# Designing a minibinder against zebrafish NUDT18

The target is the 8-oxo-dGDP phosphatase NUDT18 from Danio rerio.

Target sequence: MDSQSSILEENLEKILRGEGLEFDSVAEQVDPVTLRKNVCYIVGAVIFNSKEEVLMVQEAKRECYGRWYLPAGRMEECESILEALQREVREEAGIDCQPITLLLVQEQGPRWVRFIFLAEETGGSLKTTAEADDESLQAHWWDRKSPLPLRAHDILSLIDAGLKYRRNPWFPVTQPVDFPCHVVCQRLFLTFISSRADADDRLWLLMSNNNTSHHPRLPIVVSFRTYISKAVSKLIEDCMPSSYISVHIRGILGVQHNGRIPGKTDGICFNTLVLLENTEEGAEIGSPPSLETDCYRWQEVTNQGLKAKIIERIKDGSVLPFQSL

Starting binder sequence: SEKVRITITVEGSPEQIREFLKRVEEIAKRMGLWVIVFREGNRVEIEIRGDPEAVKKLAEEILRIAREMGLKVEVEIEEGS

A model of the two together, with the target as the first chain:
């Protein structure tokens, strides 16, 4: 096997494991994002004690004064995502924590992203009313049954996801990895599966024809004015003549962020698993959609072990959820 | 701009969604319109782009089919590219 195929397969394996890759070049003329100037990142924590009570903080902000919520807050300059999580939990609840995994990534267009983590208590002590400040009034373990005036009810599904994952994980531990990125983007694991009744499935992956790259690269899409997840629609519109294509954003394989240089490394790269399907009933799907550009090509994944891993992730949905609000 | 985008969100059972999308595809092909479908479990978003009159016509047919099948729908319209 030639060296380019081996490098591609190694890179695909790294992404599947959540390890990330050095950030590829994006199209020229894409300005870097700047945290707290044109993007806002939120971190939030689901933390249980030995009784399966969940850590809650009482809000000090005027708009929701006295209401209860998960420990959560905005990322600050020069922090990693994990550092921001640990800082927010400490400031709001008095608790030290160790992140276990992302549970969900939420987004509201290119300027707002929320990272929800399952984490565990490792130290500290609950903030009391005597310690009330602008960050929070106090913290408590909530039994999830007693009446509690919530700031918002969206956290109930997040707590349930945390319980579910803790009891029976359905996707691999996924945490942000330390790789710089200057934009908010997706690196696409954009797949097509061709099926025949009497043969094994074939797997196709969309690859970028980057003239300046020595190695095959996965496509990168950037959203400017709409949801991050929907940036793939522009790529499809430009490349694939069709009156109808079904797109499944399966979820996130990995998250890359560094944050060390304000205004230069404030971006996030989501390694996103996407499935394209034809929706014709009963039809066997033999070939991926035709491409009307030389910017991309369909690459069949012929390594059987790698193919099986990718197809399993697609079919089982064993990926970090990505939710557009 | 010569293009209008309409986004239609539909909820239903997997079988209802499959049949609904089959009908949408047939109509979109006849009208020569570009359609992308985003699927998230039992929810579907349908993005339609093209000539404003044709897009409006397809959106009306999609809504009629959804009502006929008893599906819940929401519609958003954006003008200009």
């Amino acid at each position: 096997m030639d060296s380019q195929s081996s490098i591609l397969e190694e890179n695909l394996e790294k992404i599947l494991r959540g390890e990330g890759l050095e950030f590829d070049s994006v199209a020229e003329q894409v300005d870097p994002v700047t945290l707290r100037k044109n993007v806002c990142y939120i971190v939030g924590a689901v933390i249980f004690n030995s009784k399966e009570e969940v850590l809650m903080v009482q809000e000090a902000k005027r708009e929701c004064y006295g209401r209860w919520y998960l420990p959560a807050g905005r990322m600050e300059e020069c922090e990693s995502i994990l550092e921001a999580l640990q800082r927010e939990v400490r400031e709001e609840a008095g608790i030290d924590c160790q992140p276990i995994t992302l549970l969900l990534v939420q987004e509201q267009g290119p300027r707002w992203v929320r990272f929800i983590f399952l984490a565990e208590e490792t130290g500290g002590s609950l903030k009391t009313t005597a310690e009330a400040d602008d960050e929070s009034l106090q913290a408590h373990w909530w039994d999830r049954k007693s009446p509690l005036p919530l700031r918002a009810h969206d956290i109930l599904s997040l707590i349930d996801a945390g319980l579910k994952y803790r009891r029976n994980p359905w996707f691999p531990v996924t945490q942000p990895v330390d790789f710089p990125c200057h934009v908010v983007c997706q690196r696409l694991f954009l797949t097509f599966i061709s099926s025949r009744a009497d043969a094994d499935d074939r797997l196709w992956l969309l690859m970028s024809n980057n003239n300046t790259s020595h190695h095959p690269r996965l496509p990168i899409v950037v959203s400017f004015r709409t949801y991050i997840s929907k940036a793939v629609s522009k790529l499809i519109e430009d490349c694939m003549p069709s009156s109808y294509i079904s797109v499944h954003i399966r979820g996130i394989l990995g998250v890359q962020h560094n944050g060390r240089i304000p205004g230069k490394t404030d971006g996030i790269c989501f390694n996103t698993l996407v499935l394209l399907e034809n929706t014709e009933e009963g039809a066997e799907i033999g070939s991926p959609p035709s491409l009307e550009t030389d910017c991309y090509r369909w690459q069949e994944v012929t390594n059987q072990g790698l193919k099986a891993k990718i197809i399993e992730r697609i079919k089982d949905g064993s990926v970090l959820p990505f939710q557009s609000l | 701009s010569e293009k209008v985008r309409i986004t239609i969100t539909v909820e239903g059972s997997p079988e209802q969604i499959r049949e609904f999308l089959k009908r949408v595809e047939e109509i979109a092909k006849r009208m020569g319109l570009w359609v992308i479908v985003f699927r998230e479990g039992n929810r579907v978003e349908i993005e339609i782009r093209g000539d404003p009159e044709a897009v409006k016509k397809l959106a009306e047919e999609i809504l009629r089919i959804a009502r006929e099948m008893g599906l819940k729908v929401e519609v958003e319209i954006e003008e200009g590219s």

Every structure here, and every gain, loss or lack of change in binding, is computed rather than measured.

## Variant 1

Problem: What do Q16E, A54E and M69L in the binder's helices do, together with M31L in a loop?

Solution: The variant is predicted to bind more tightly and becomes the template, the design on which further substitutions are made. None of these positions steadily touches the target before or after, so contacts do not explain the gain.

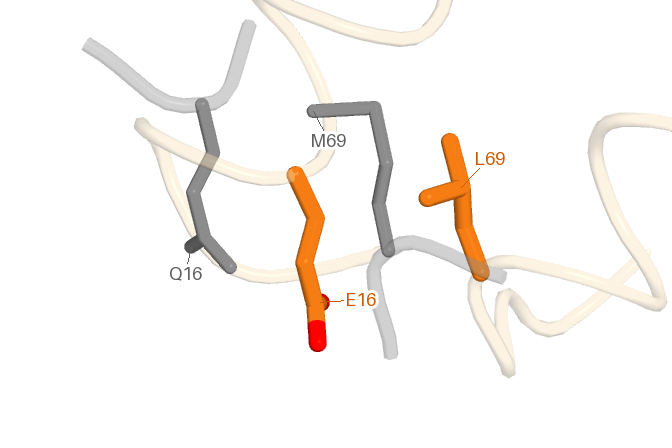
Q16E and M69L, with old side chains gray and new ones orange; target residues, blue in close-ups, are too distant to appear here. These views use one predicted model apiece and draw its polar contacts as dashes; the text goes by what most predictions agree on, which may be fewer bonds.

## Variant 2

Problem: How does the binder respond to W34F, I36L and F38Y in strand 2?

Solution: It is expected to be a far weaker binder. In the template, Trp34 rests against target Glu237, Ile36 against target Ser233 and Ile236, and Phe38 in a largely nonpolar patch including target Val232, Val247 and Ile249. A tyrosine hydroxyl may suit that patch poorly, but the variant cannot be placed reliably and no substitution is tested alone.

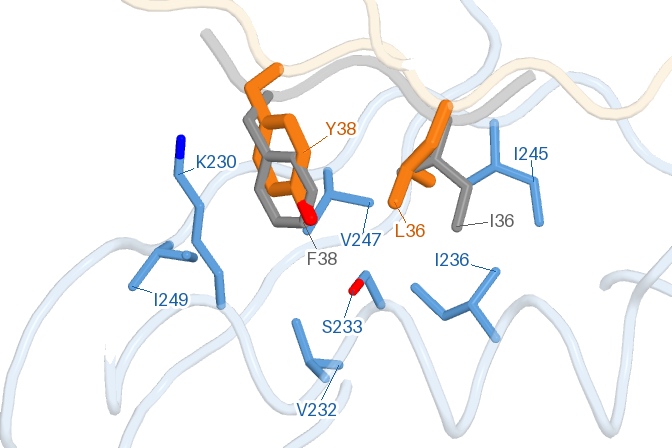
F38Y and I36L with target Val232, Ile236, Val247 and Ile249.

## Variant 3

Problem: What if strand 2 takes W34Y and F38W?

Solution: The pair is predicted to diminish binding greatly. No dependable model of the complex emerges to show what replaces the contacts of binder Trp34 and Phe38. Tryptophan may be too bulky beside target Val247 and Ile249, though position 34 could also matter.

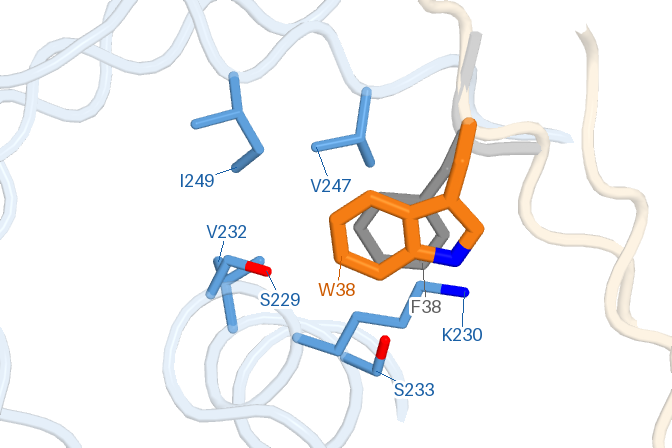
F38W with target Lys230, Ser233, Val247 and Ile249.

## Variant 4

Problem: What follows from V35H alone, in the same strand?

Solution: Much weaker binding is predicted, with no trustworthy pose. Binder Val35 lies against target Tyr244, and its backbone hydrogen-bonds to those of target Ser243 and Ile245. Valine favors an extended strand, so the larger, more polar histidine plausibly disturbs this pairing.

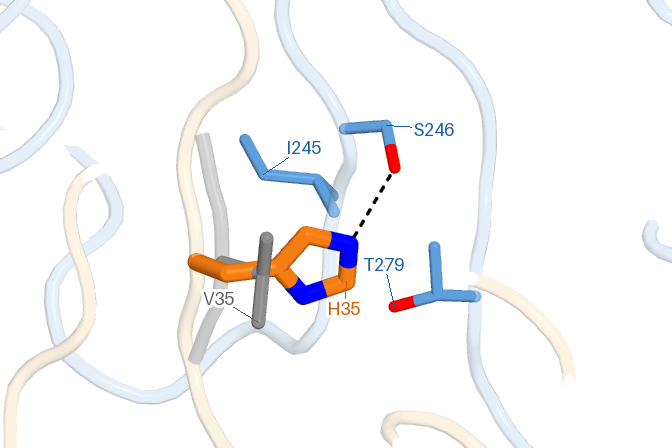
V35H, with the old binder overlaid on the new pose, near target Ile245, Ser246 and Thr279.

## Variant 5

Problem: What is the effect of E25L in binder helix 1?

Solution: It is predicted to boost binding greatly, and this variant becomes the template. Binder Glu25 lies against target Tyr244 and hydrogen-bonds to Thr279, whereas leucine packs against both and against target Glu280. Removing a negative charge near that acidic loop may help. Binder Lys29 also gains packing with target Tyr244 and Glu280, although binder Val35 loses its backbone bonds to the target.

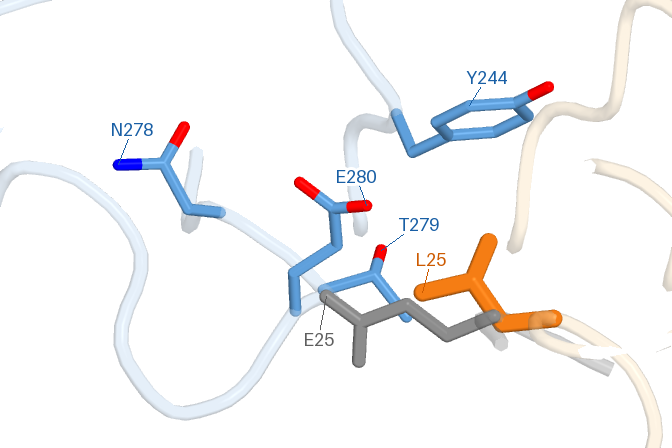
E25L with target Tyr244, Thr279 and Glu280.

## Variant 6

Problem: How do L25F and K29V in helix 1 fare alongside V37Y in strand 2?

Solution: This variant is predicted to bind far more weakly, and its placement is uncertain. Valine cannot keep the salt bridge from binder Lys29 to target Glu280. Aromatic rings may also crowd the places where binder Leu25 meets target Tyr244 and binder Val37 pairs with the target strand, but these effects cannot be separated.

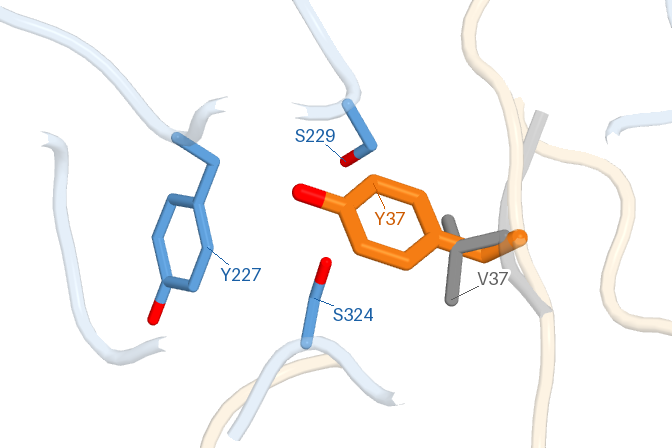
V37Y, with the old binder overlaid on the new pose, near target Tyr227, Ser229 and Ser324.

## Variant 7

Problem: What happens with L25E in helix 1 plus I36V and F38I in strand 2?

Solution: A weaker binder is expected. The pose shifts, and each new side chain reaches less of the target: Glu25 keeps only Tyr244, Val36 keeps only Ile236, and Ile38 loses Lys230 and Val232. Salt bridges from binder Arg18 and Lys29 to target Glu281 and Glu280 also disappear. A new one between binder Arg5 and target Glu237 apparently does not compensate.

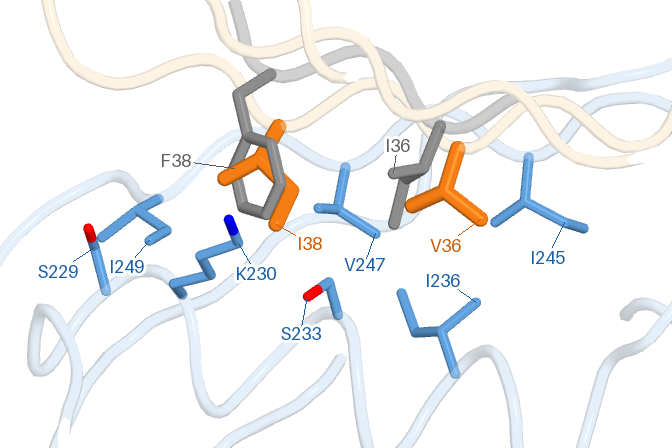
F38I and I36V with target Ser233, Ile236, Val247 and Ile249.

## Variant 8

Problem: Suppose L25E comes with E40T in strand 2 and E45Y in strand 3. What then?

Solution: The combination is predicted to diminish binding sharply. In a shifted pose, binder Thr40 reaches target Ser229, Phe322 and Ser324, while position 45 trades its salt bridge with target Lys230 for packing against Tyr227, Lys230 and Ser324. Helix 1 again loses its salt bridges. The contacts do not explain why the drop is so large, but new contacts clearly guarantee no gain.

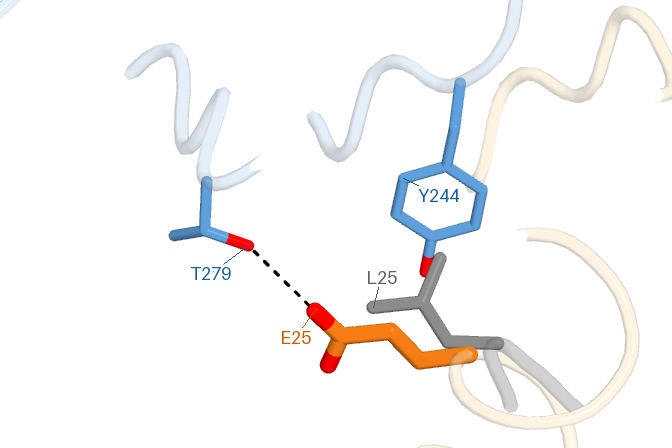
L25E, with the old binder overlaid on the new pose, near target Tyr244 and Thr279.

## Variant 9

Problem: How does L25E do with T7E in strand 1 and E47V in strand 3?

Solution: The result is expected to be a much weaker binder. Binder position 7 has no lasting target contact either way, and Val47 loses a marginal touch on target Ser233. Binder Glu25 and Lys29 no longer pack against target Glu280, and binder Arg5 approaches the like-charged target Lys234 while bridging to Glu237. Lost packing and repulsion may both contribute.

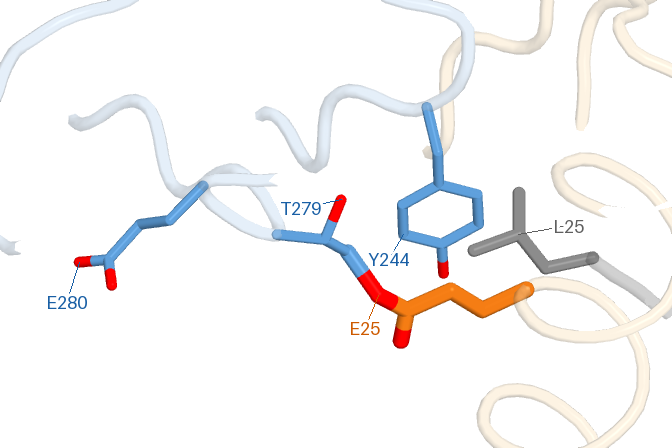
L25E with target Tyr244, Thr279 and Glu280.

## Variant 10

Problem: What do R18I in helix 1 and I36Y and F38I in strand 2 bring?

Solution: Binding is predicted to be far weaker, with no reliable pose. Isoleucine cannot form the salt bridge of binder Arg18 with target Glu281, and tyrosine may not fit where binder Ile36 meets target Ser233, Ile236 and Val247. Variant 5 remains the template.

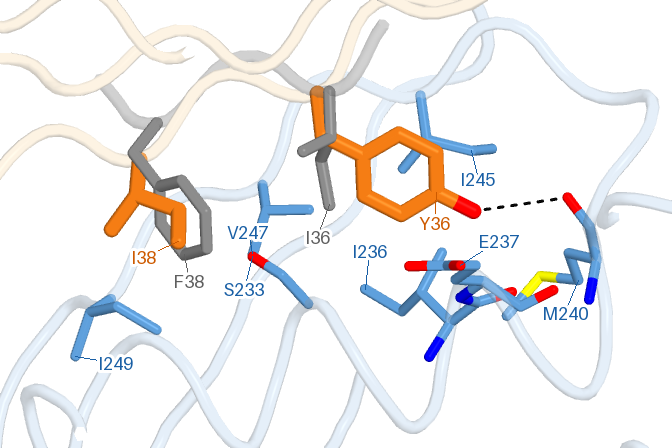
I36Y and F38I with target Ser233, Ile236, Val247 and Ile249.

## Variant 11

Problem: What results from combining L25E, I36V, F38I and E45Y, across helix 1 and strands 2 and 3?

Solution: This variant is predicted to bind more tightly, and all four substitutions enter the template. Binder Tyr45 replaces the salt bridge to target Lys230 with packing against Tyr227 and Lys230 and a hydrogen bond to Ser324. The pose shifts, and binder Thr7 also engages target Lys230.

Only E45Y separates this design from variant 7, so it earns the credit in this setting, probably by offering both a broad ring and a hydroxyl. Variant 8 also carries Tyr45, which shows that the surrounding residues matter too.

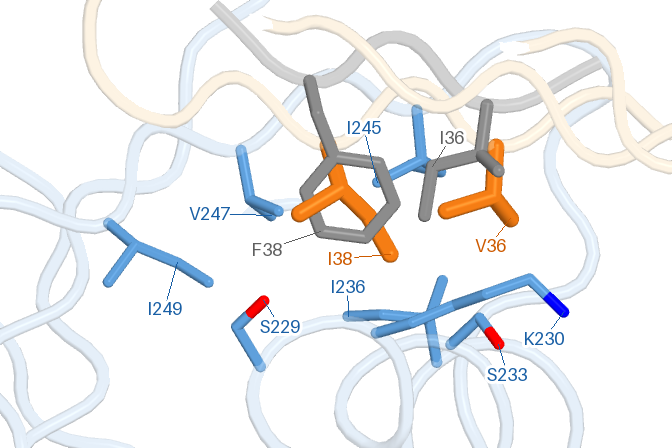
F38I and I36V with target Lys230, Ser233, Ile236 and Val247.

## Variant 12

Problem: What about G41N and N42G in a binder loop, with Y45E in strand 3?

Solution: Together they are predicted to diminish binding. Binder Glu45 still lies against target Lys230 but loses Tyr227 and Ser324, and binder Thr7 lets go of target Lys230. The loop residues hardly meet the target, so losing the tyrosine is the likelier cause, though an altered turn could contribute.

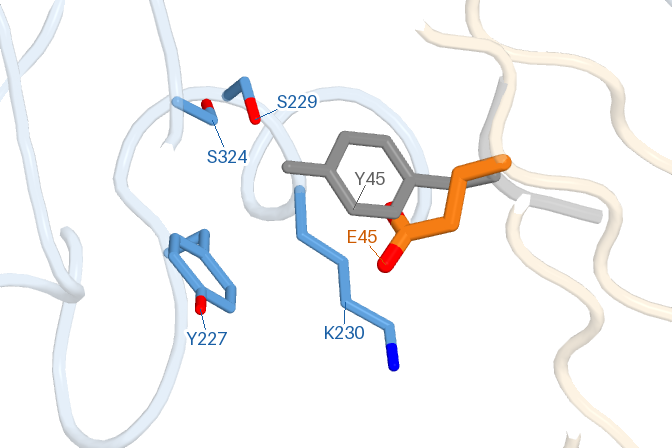
Y45E with target Tyr227, Lys230 and Ser324.

## Variant 13

Problem: How do E79V, G80E and S81K at the binder's C-terminus affect binding?

Solution: Predicted binding is essentially unchanged, and the template stays. Neither the old nor the new residues hold a contact with the target. Some contacts elsewhere lapse, including the salt bridge from binder Glu78 to target Lys230, at no evident net cost.

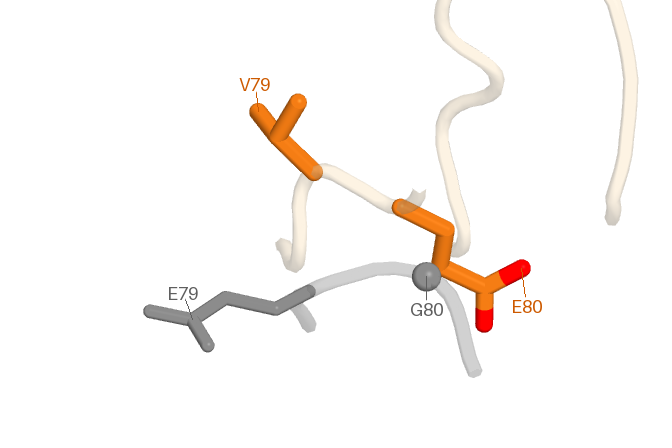
E79V and G80E, with the old binder overlaid on the new pose and no target residue near enough to draw.

## Variant 14

Problem: What if E79V, G80E and S81K are joined by T9I in strand 1 and G32D in a loop?

Solution: A slightly stronger binder is expected, and all five substitutions pass into the template. Unlike threonine, binder Ile9 packs against target Tyr227, while Asp32 gives up glycine's faint contact with target Ser243. Given variant 13, the added nonpolar contact is a reasonable explanation, but T9I is not separated from G32D.

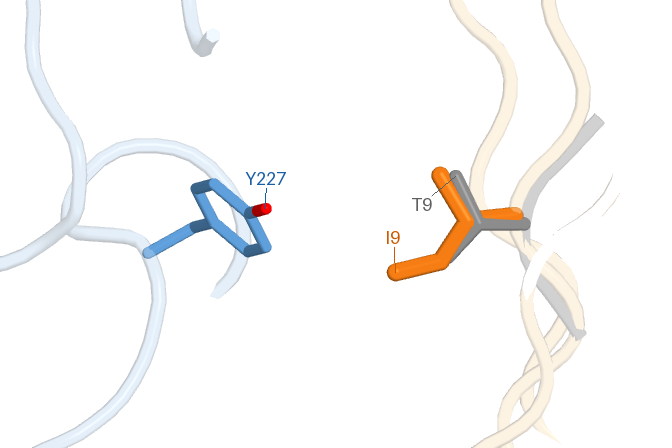
T9I with target Tyr227.

## Variant 15

Problem: What comes of R30E in helix 1 and Y45W in strand 3?

Solution: The variant is predicted to bind about as tightly as the template and is not adopted. Binder position 30 makes no steady target contact. Binder Trp45 covers target Tyr227, Lys230 and Ser324 without tyrosine's hydrogen bond, and binder Ile9 loses target Tyr227. Gains elsewhere, such as binder Ile38 reaching target Val232, may balance this.

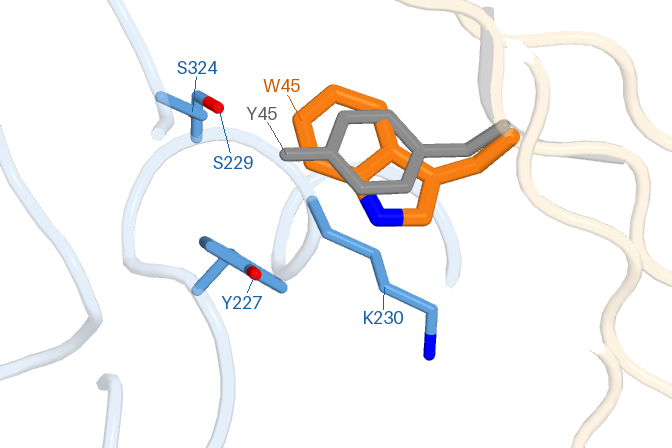
Y45W with target Tyr227, Lys230 and Ser324.

## Variant 16

Problem: How does the binder fare with L21Y in helix 1 and D32G in the following loop?

Solution: It is predicted to bind more weakly. Binder Tyr21 packs against and hydrogen-bonds to target Ser246, where leucine has no stable contact, and position 32 stays uninvolved. Binder Lys29 loses its hydrogen bond to target Thr279, and binder Glu40 its packing with target Phe322. With other contacts gained, there is no clear explanation.

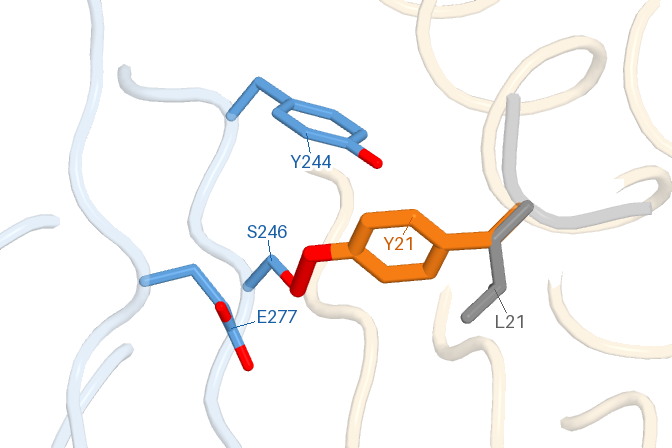
L21Y with target Tyr244, Ser246 and Glu277.

## Variant 17

Problem: What does E11R in strand 1 do when paired with Y45W in strand 3?

Solution: The pair is predicted to leave binding about the same, so the template is kept. Binder position 11 only grazes the target's C-terminus with either charge. Binder Trp45 again lies against target Tyr227, Lys230 and Ser324, suggesting that either aromatic side chain serves here.

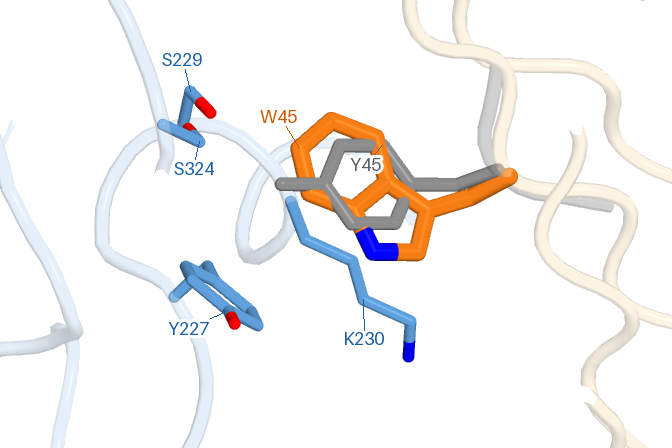
Y45W with target Tyr227, Ser229, Lys230 and Ser324.

## The final design and what the target wants

The best design is variant 14, which is predicted to bind far more tightly than the start. It carries T9I, Q16E, M31L, G32D, I36V, F38I, E45Y, A54E, M69L, E79V, G80E and S81K, with position 25 back at glutamate.

Final binder sequence: SEKVRITIIVEGSPEEIREFLKRVEEIAKRLDLWVVVIREGNRVYIEIRGDPEEVKKLAEEILRIARELGLKVEVEIEVEK

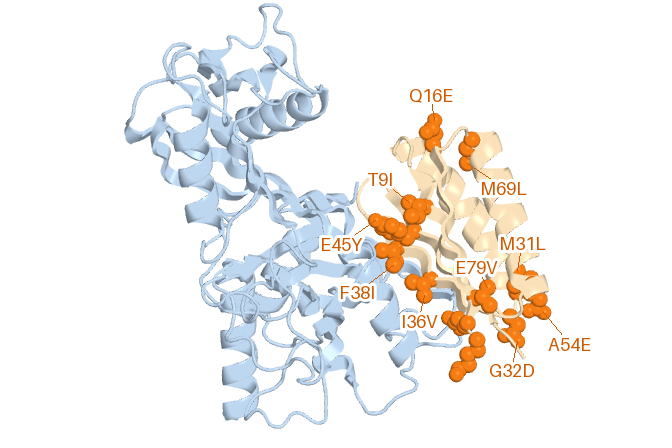
The final complex, with the target pale blue, the binder pale orange and side chains that differ from the start as orange spheres.

The predictions favor a binder strand that pairs, through the backbones of Val35, Val37 and Arg39, with target Ile245, Val247 and Ile249. Its side chains at 35 to 38 are best kept nonpolar: valine at 35 and 37, and either Ile36 with Phe38 or, alongside Tyr45, the smaller Val36 with Ile38.

On one flank, the models favor tyrosine or tryptophan at binder position 45 against target Tyr227 and Lys230, perhaps helped by isoleucine at 9. On the other, binder positions 25, 28 and 29 cover target Tyr244. Leucine at 25 gives a large predicted gain alone but is untested with Tyr45. Around this core, binder Arg5 and Arg49 pair with target Glu237, binder Glu47 pairs with target Lys230, and binder Glu40 and Arg43 hold the target's C-terminus.

The predictions argue against histidine at binder position 35. They also disfavor tyrosine at 36 or 37 and tyrosine or tryptophan at 38, though less certainly, because those substitutions appear only in combinations.